Substitutions in a nanobody against a pyridoxamine 5'-phosphate oxidase family protein

Target, from Aeromicrobium: MSQTGPTVLDHDEALALLGAGVVGRIAFVDHDGTLQLVPVNYRELDGDVFWLTAAGGILARSADADQVAFQVDHHDDTFQSGWSILLRGRAEVVHDEGLAATLADRGLRPWAPGERTTLVRLRAAAMTGRRVRLAPA

Starting nanobody: QVQLVESGGGLVQAGGSLRLSCAASRSTESIVLYGWYRQAPGKQRELVADILLKGSTNYADSVKGRFTIARDNAKNTAYLQMNSLKPEDTAVYYCNAIPYGSGPNGLWGQGTQVTVSS

Here is the predicted structure of the unmutated complex.
């Protein structure tokens, strides 16, 4: 019967939906054992997720964690549709100004001109995705 | 700004066919997802079909086997071929298009009426 739970997405479907989003959440275990869950503005490029962070902030410490999870979703109650994407991997600080410029052209920019930020990449080791099942006619 | 223009609606007898088109005007980004939704009088708007950039499709159970969604990326256009139409398919049909990096709500067309007479 085709009326059970969310449909599992294949890789290309999940990647496409990841590319549509602009805000997600990252989770990691901080230095002191605290489980952090922090919203981020992000962009996808070539299967990796990128965000900007202030130096010394919570998001910068994600680069020290053994594992980082990233999640993005969309749910529309009106159309009874939705999807979610979960990534797991390792985060790293990126020092490549060309890559930063490419991402800026795709809309990943600091809020204020001149704001000093650091680019962080999540190198995805695993990706899963699901879509909410459509309501019967 | 990217605008969506739907066309192809109309009046058709049960058992007949229609082809809807959704043309996206200028876009600097690929359209990640085109979706067709419909809303009948007194009902909630519902997803009918969608298609991802690389061709993967999803259909509502009520239209599976009768409707086919397709896209032409060179023309920035999505199509909904509707065969074996039933009076229950009568609705306003809306196109949704989601550009890369736009956020998940994307852009909506104004709707085109499909009326299926018995």
């Amino acid at each position: 019967m085709s009326q059970t739970g969310p449909t599992v997405l294949d890789h290309d479907e999940a990647l496409a939906l990841l590319g549509a989003g602009v805000v997600g959440r990252i989770a990691f275990v901080d230095h002191d054992g605290t489980l952090q869950l922090v919203p981020v503005n992000y962009r996808e490029l070539d299967g990796d997720v990128f965000w900007l962070t202030a130096a010394g902030g919570i998001l910068a410490r994600s680069a020290d964690a053994d594992q980082v999870a990233f999640q993005v979703d969309h749910h529309d109650d009106t159309f009874q549709s939705g999807w979610s994407i979960l990534l797991r991997g390792r985060a790293e600080v990126v020092h490549d100004e060309g890559l930063a410029a490419t991402l800026a052209d795709r809309g990943l920019r600091p809020w204020a001109p001149g704001e000093r930020t650091t680019l962080v990449r999540l190198r995805a080791a695993a990706m899963t995705g699901r879509r909410v099942r459509l309501a019967p006619a | 700004q990217v605008q969506l223009v739907e066309s192809g609606g109309g009046l058709v007898q049960a058992g007949g066919s229609l082809r809807l088109s959704c043309a996206a005007s200028r876009s600097t980004e690929s359209i990640v997802l085109y979706g067709w939704y419909r809303q009948a009088p007194g009902k909630q708007r519902e997803l009918v079909a969608d298609i991802l950039l690389k061709g993967s499709t999803n259909y509502a159970d009520s239209v599976k086997g009768r409707f086919t969604i397709a896209r032409d990326n060179a023309k920035n256009t999505a199509y909904l071929q509707m065969n074996s139409l039933k009076p229950e398919d009568t609705a306003v049909y809306y196109c949704n298009a989601i550009p890369y990096g736009s956020g998940p709500n994307g852009l909506w067309g104004q709707g085109t009426q499909v009326t299926v007479s018995s």

The site includes a target helix bearing E13, A16, L17, G19 and A20, strand residues E44, H74 and R131, and nearby loops. Numbering is sequential along each chain, not an antibody scheme. All structures and binding effects here are computed, not measured. Each variant is built on and compared with the incumbent, the best design so far.

What does G103→R do? The binder's G103, in CDR3, shares a backbone hydrogen bond with target A20.

Result: The variant ranks worse and cannot be placed reliably on the target. This close backbone approach may leave no room for a long side chain.

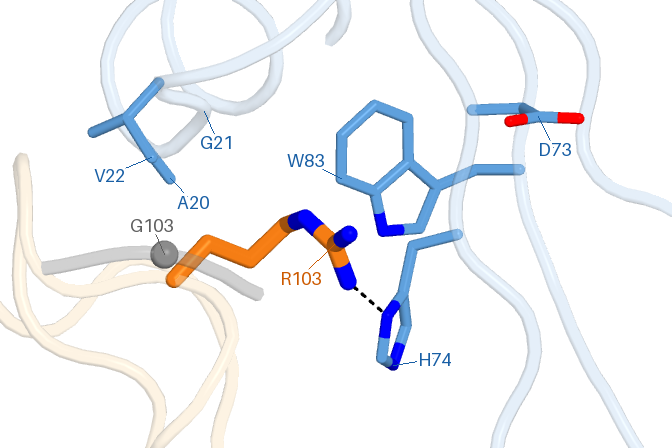
G103→R near target A20, V22 and H74, with the old side chain gray, the new one orange and target residues blue. The close-ups each come from a single predicted structure, whose polar contacts are dashed; some don't hold up in repeat predictions, and the text doesn't count them.

How does N58→D fare? Binder N58, in CDR2, only grazes target R131 and L134.

Result: Predicted affinity is about unchanged, and the incumbent stays. D58 still just brushes R131, so its charge apparently finds no close partner.

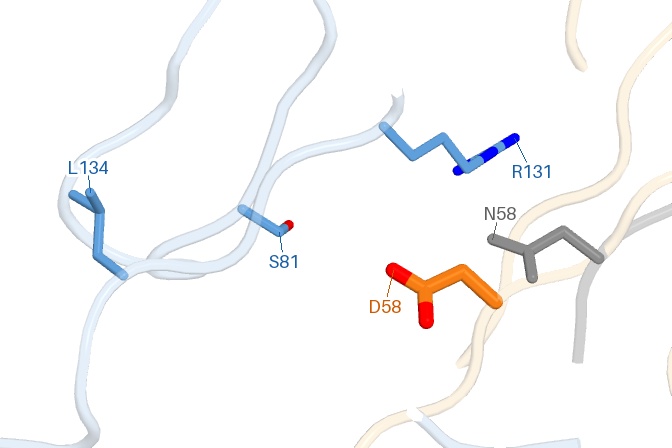
N58→D near target S81, R131 and L134.

What happens with K54→R and G101→Y together? Binder K54, in CDR2, hardly reaches target D12, while G101, in CDR3, bonds backbone to backbone with target G19.

Result: Predicted affinity increases greatly, and this variant becomes the incumbent. R54 lies against target D12 and E13, forming a salt bridge with D12. Y101 keeps the G19 bond, rests on target R43 and R106, and hydrogen-bonds to R106 and the E44 backbone. Arginine suits the acidic patch, and tyrosine adds both surface and a polar tip. Either could drive the gain, and the pose shifts too.

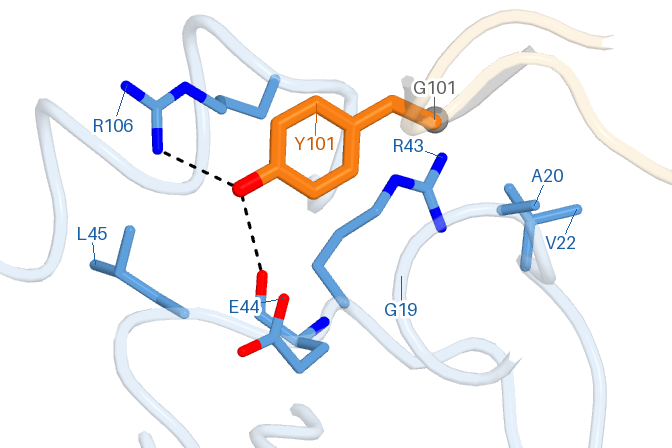
G101→Y among target G19, R43, E44 and R106.

What about N58→Y with Y101→D? Binder N58 now hydrogen-bonds to the backbone of target Q80, and Y101 sits against target R43 and R106.

Result: The pair ranks far worse. Y58 leans on target R133, and D101 forms salt bridges with R43 and R106. Charge pairing may be a poor replacement for the ring's packing, although Y58 could share the blame.

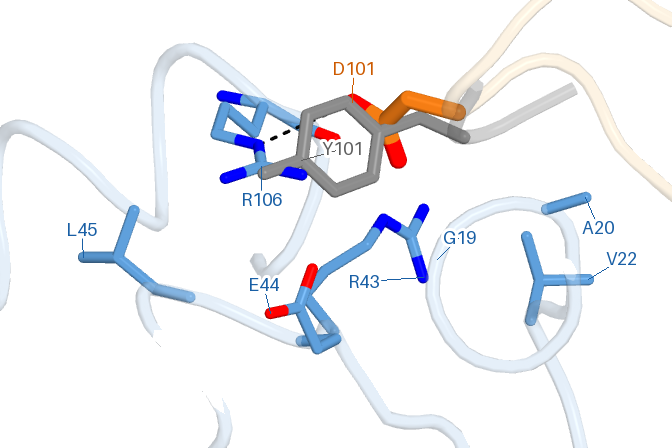
Y101→D beside target R43, E44 and R106.

How do V32→W and Y100→R affect the design? Binder V32, in CDR1, nestles against target A16, L17 and A20. Y100, in CDR3, covers target G19 and hydrogen-bonds to E44.

Result: The variant ranks far worse, with no dependable binding pose. Tryptophan may be too large to fit against the helix, but the two substitutions are not separated here.

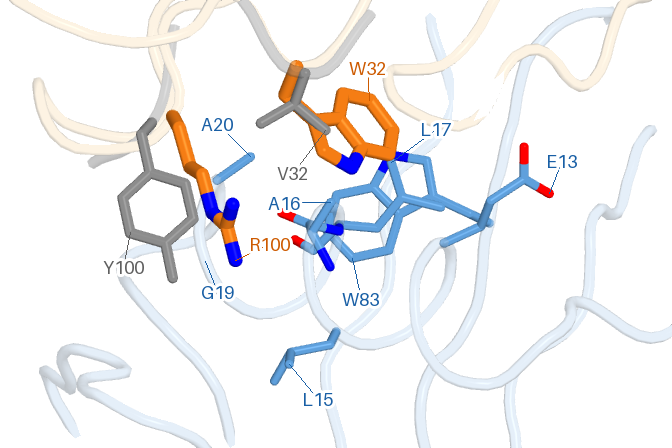
V32→W and Y100→R overlaid on the incumbent's pose, near target A16, L17, G19 and A20.

What follows from Y101→W alone? The binder's tyrosine contacts target G19, R43, E44 and R106, with a hydrogen bond to the last.

Result: Predicted affinity decreases sharply. W101 retains the bonds to the G19 and E44 backbones and packs against G19, L45 and R106, but loses the R106 hydrogen bond and the R43 contact. Tyrosine's shape and hydroxyl seem to matter more than aromatic bulk.

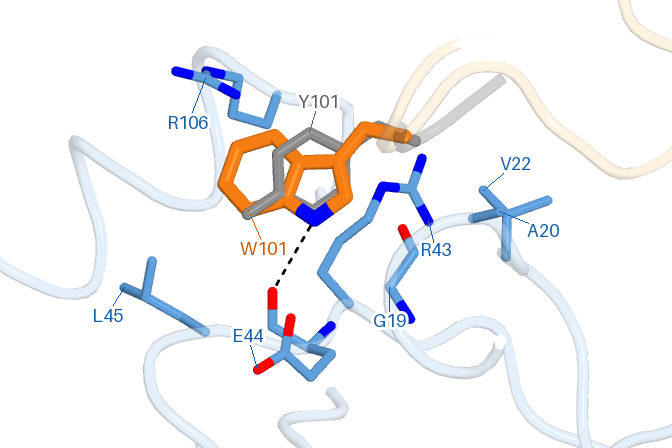
Y101→W among target G19, R43, L45 and R106.

What comes of L33→R with Y100→R? Binder L33, in CDR1, skims target S81, while Y100 still touches target G19 and bonds to E44.

Result: This variant ranks better and takes over as incumbent. R33 hydrogen-bonds to S81. R100 lies along target A16 and G19 and forms a salt bridge with E44, a plausible fit for a long chain with a positive tip. Credit cannot be divided, but R100 is evidently tolerated, which points to W32 as the earlier problem.

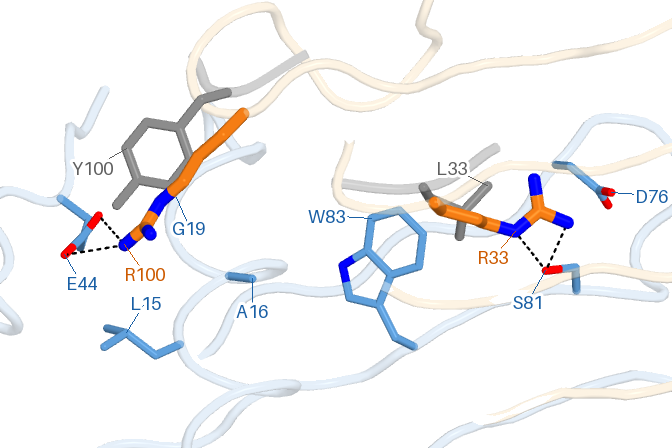
Y100→R and L33→R near target A16, G19, E44 and S81.

What is the effect of D50→W? Binder D50, in CDR2, has a hydrogen bond to target S81 and a salt bridge to R131.

Result: The substitution is predicted to be very harmful, and no convincing complex emerges. Tryptophan removes the charge partner of R131 and probably crowds this polar spot.

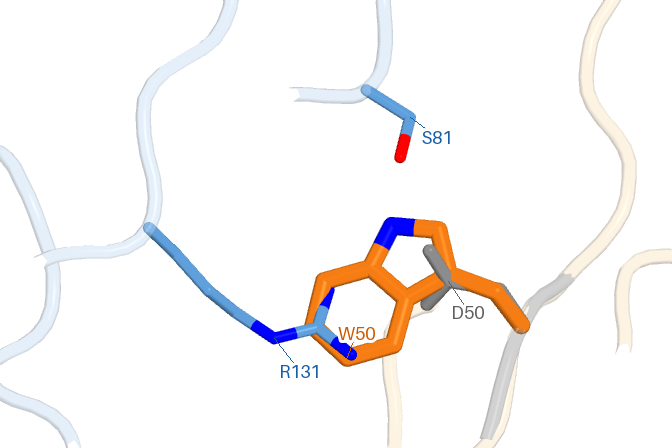
D50→W overlaid on the incumbent's pose, beside target S81 and R131.

How does V32→I compare? The binder's valine rests on target A16 and L17.

Result: It ranks worse. I32 touches the same residues, but binder L53, I98 and R100 lose contacts with target E13, W83 and G19, respectively. Even an extra methylene may nudge neighboring loops out of place.

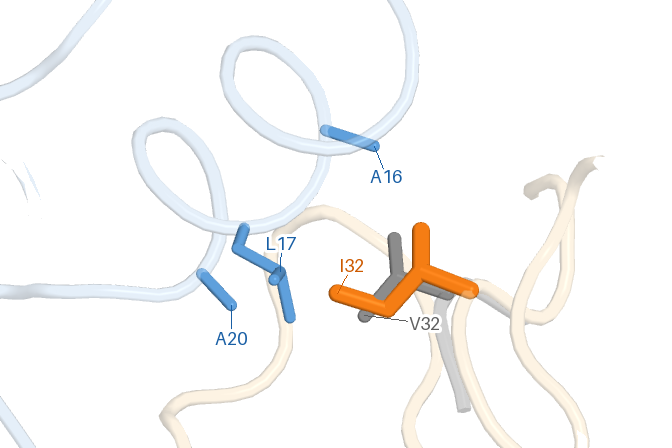
V32→I against target A16, L17 and A20.

What happens when D50→G accompanies P104→A? Binder D50 holds target S81 and R131. P104, in CDR3, sits against target H74 and W83, and its backbone bonds to H74.

Result: Predicted affinity decreases steeply, and the pose becomes uncertain. Glycine cannot supply the salt bridge, and alanine lacks proline's ring and rigidity. Either loss might be responsible.

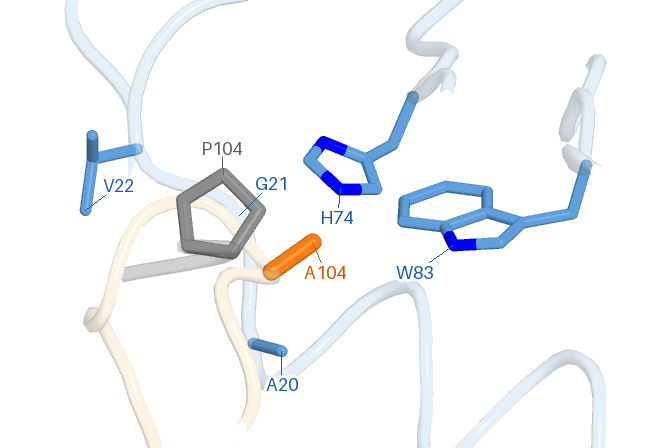
P104→A near target V22, H74 and W83.

How do D50→Y and Y101→V fare? Binder D50 pairs with target R131 and S81, while Y101 touches and hydrogen-bonds to target G19, E44 and R106.

Result: The combination ranks far worse and yields no trustworthy pose. Position 50 again loses its charge, and valine lacks tyrosine's reach and hydroxyl, so both are suspects.

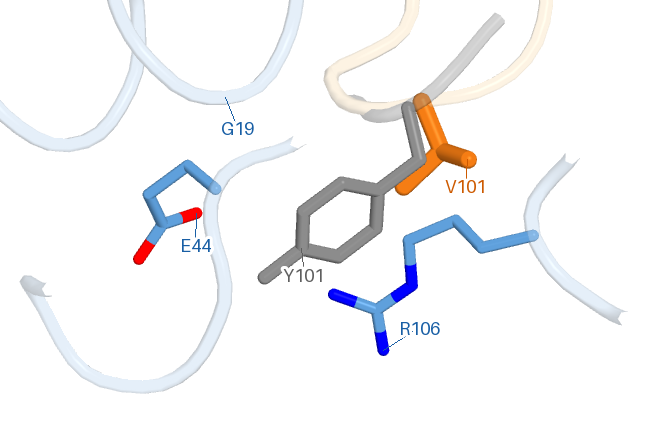
Y101→V overlaid on the incumbent's pose, near target G19, E44 and R106.

What about V32→I with L53→F? Binder V32 meets target A16 and L17, and L53, in CDR2, makes a backbone hydrogen bond to target E13.

Result: The pair is predicted to be harmful. I32 keeps its helix contacts, but F53 only brushes E13, and binder Y101 loses its backbone bond to G19. Since I32 already ranks worse alone, the effect of F53 is unclear.

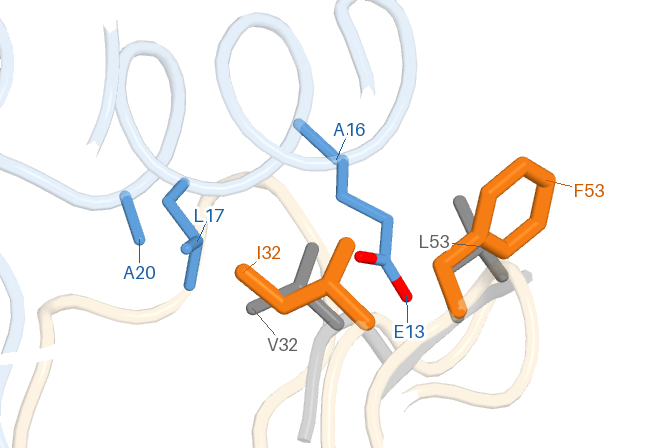
V32→I and L53→F along target E13, A16 and L17.

What does N58→E do? In the incumbent, binder N58 makes only glancing contact with target R131.

Result: The substitution is predicted to be harmless but no real help, so it is not kept. The longer E58 forms a salt bridge with R131, and binder S56 also bonds to that arginine. Lost contacts from binder L53 to target E13 and from P104 to target W83 may offset these gains.

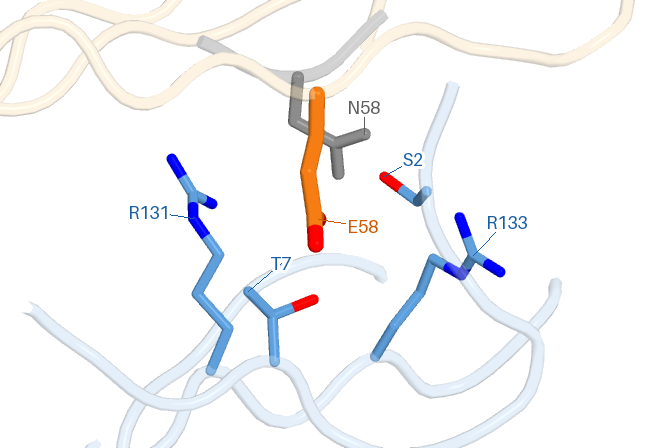
N58→E near target R131 and R133.

What follows from R54→G with R100→Y? Binder R54 forms salt bridges with target D10 and D12 and contacts E13. R100 spans target A16 and G19 and pairs with E44.

Result: The variant ranks far worse, with no reliable placement. Both substitutions remove positive charge facing acidic residues. Earlier incumbents accommodate Y100, so losing R54 is the likelier main cause, though it is not isolated.

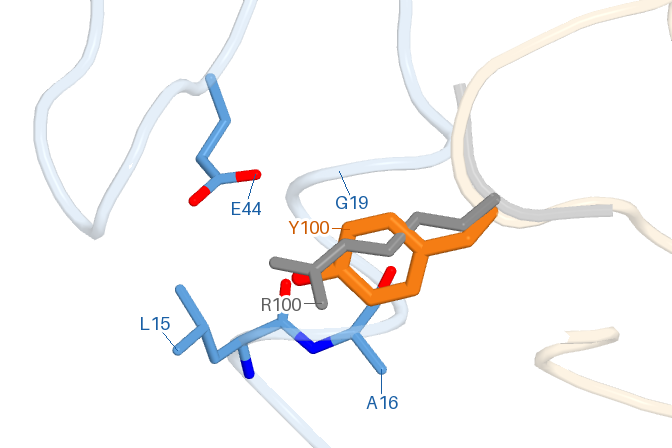
R100→Y overlaid on the incumbent's pose, near target A16, G19 and E44.

How does N58→D with Y101→G compare? Binder N58 scarcely touches target R131, and Y101 engages target G19, E44 and R106.

Result: Predicted affinity decreases. D58 gains a salt bridge with target R133, but G101 keeps only the backbone bond to G19, and binder R100 now sits near the like-charged target R106. N58→D is neutral in the starting design, suggesting that the missing tyrosine is the cost.

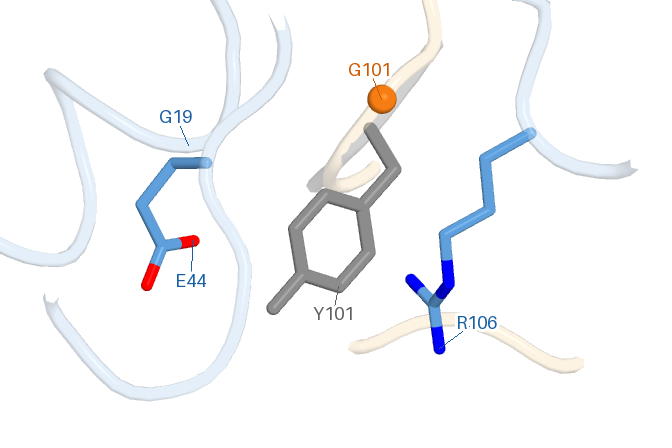
Y101→G near target G19, E44 and R106.

What is the effect of P99→L? Binder P99, in CDR3, only just reaches target A20.

Result: The substitution is predicted to be helpful, and the variant becomes the incumbent. L99 merely grazes target A16 and A20, so its own contacts do not explain the gain. Removing proline may let the loops resettle: binder V32 now reaches target E13, R33 trades S81 for packing on W83, and framework L47 replaces Y37 against target D76.

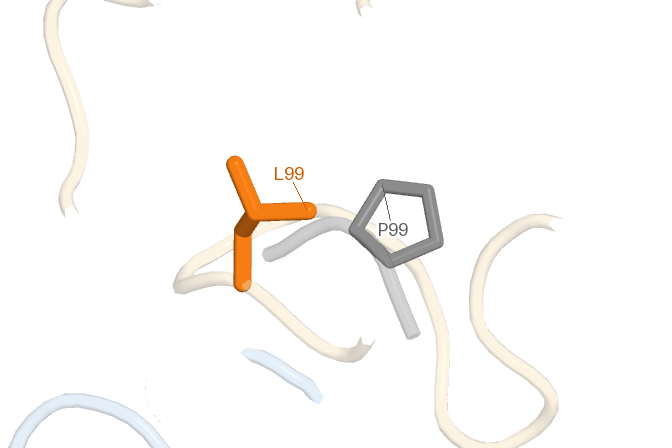
Close-up of P99→L in the binder.

What comes of L52→F with R100→D? Binder L52, in CDR2, rests on target R131. R100 runs along target L15, A16 and G19 and pairs with E44.

Result: The pair ranks far worse, and its pose is unresolved. Aspartate would put a negative charge near E44 and shorten the contact with the helix. The bulkier F52 may also contribute.

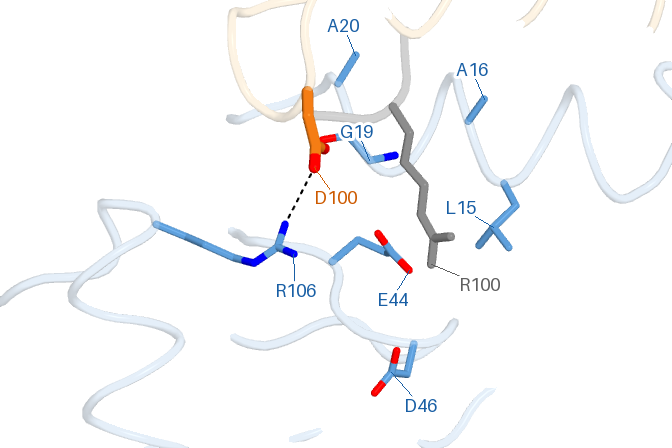
R100→D near target L15, A16, G19 and E44.

The best design overall is the P99→L variant, which also carries L33→R, K54→R, Y100→R and G101→Y. It ranks far better than the start, and its interface is modelled with confidence.

Final nanobody: QVQLVESGGGLVQAGGSLRLSCAASRSTESIVRYGWYRQAPGKQRELVADILLRGSTNYADSVKGRFTIARDNAKNTAYLQMNSLKPEDTAVYYCNAILRYSGPNGLWGQGTQVTVSS

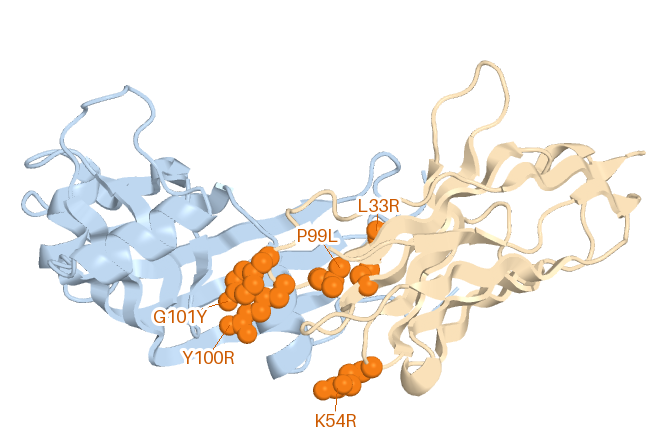
The final complex, with the target pale blue, the binder pale orange and side chains that differ from the start as orange spheres.

For this target, the predictions favor complementary charges around a closely fitted helix. Binder R54 faces target D10 and D12, R100 faces E44, and D50 pairs with R131 and S81. Binder position 101 does best with tyrosine, which packs against and hydrogen-bonds to E44 and R106 while its backbone holds G19. Valine at 32 and glycine at 103 suit the close approach to the helix. The best design also has R33 against target W83, P104 against V22 and leucine at 99, though the arginine and proline are never tested alone.

The predictions argue against enlarging binder positions 32 or 103, replacing D50, or exchanging Y101 even for another aromatic. Variants that remove the positive charges at 54 or 100 also fare badly, always alongside another substitution. An acid at 58 offers no predicted gain, even when it forms a salt bridge.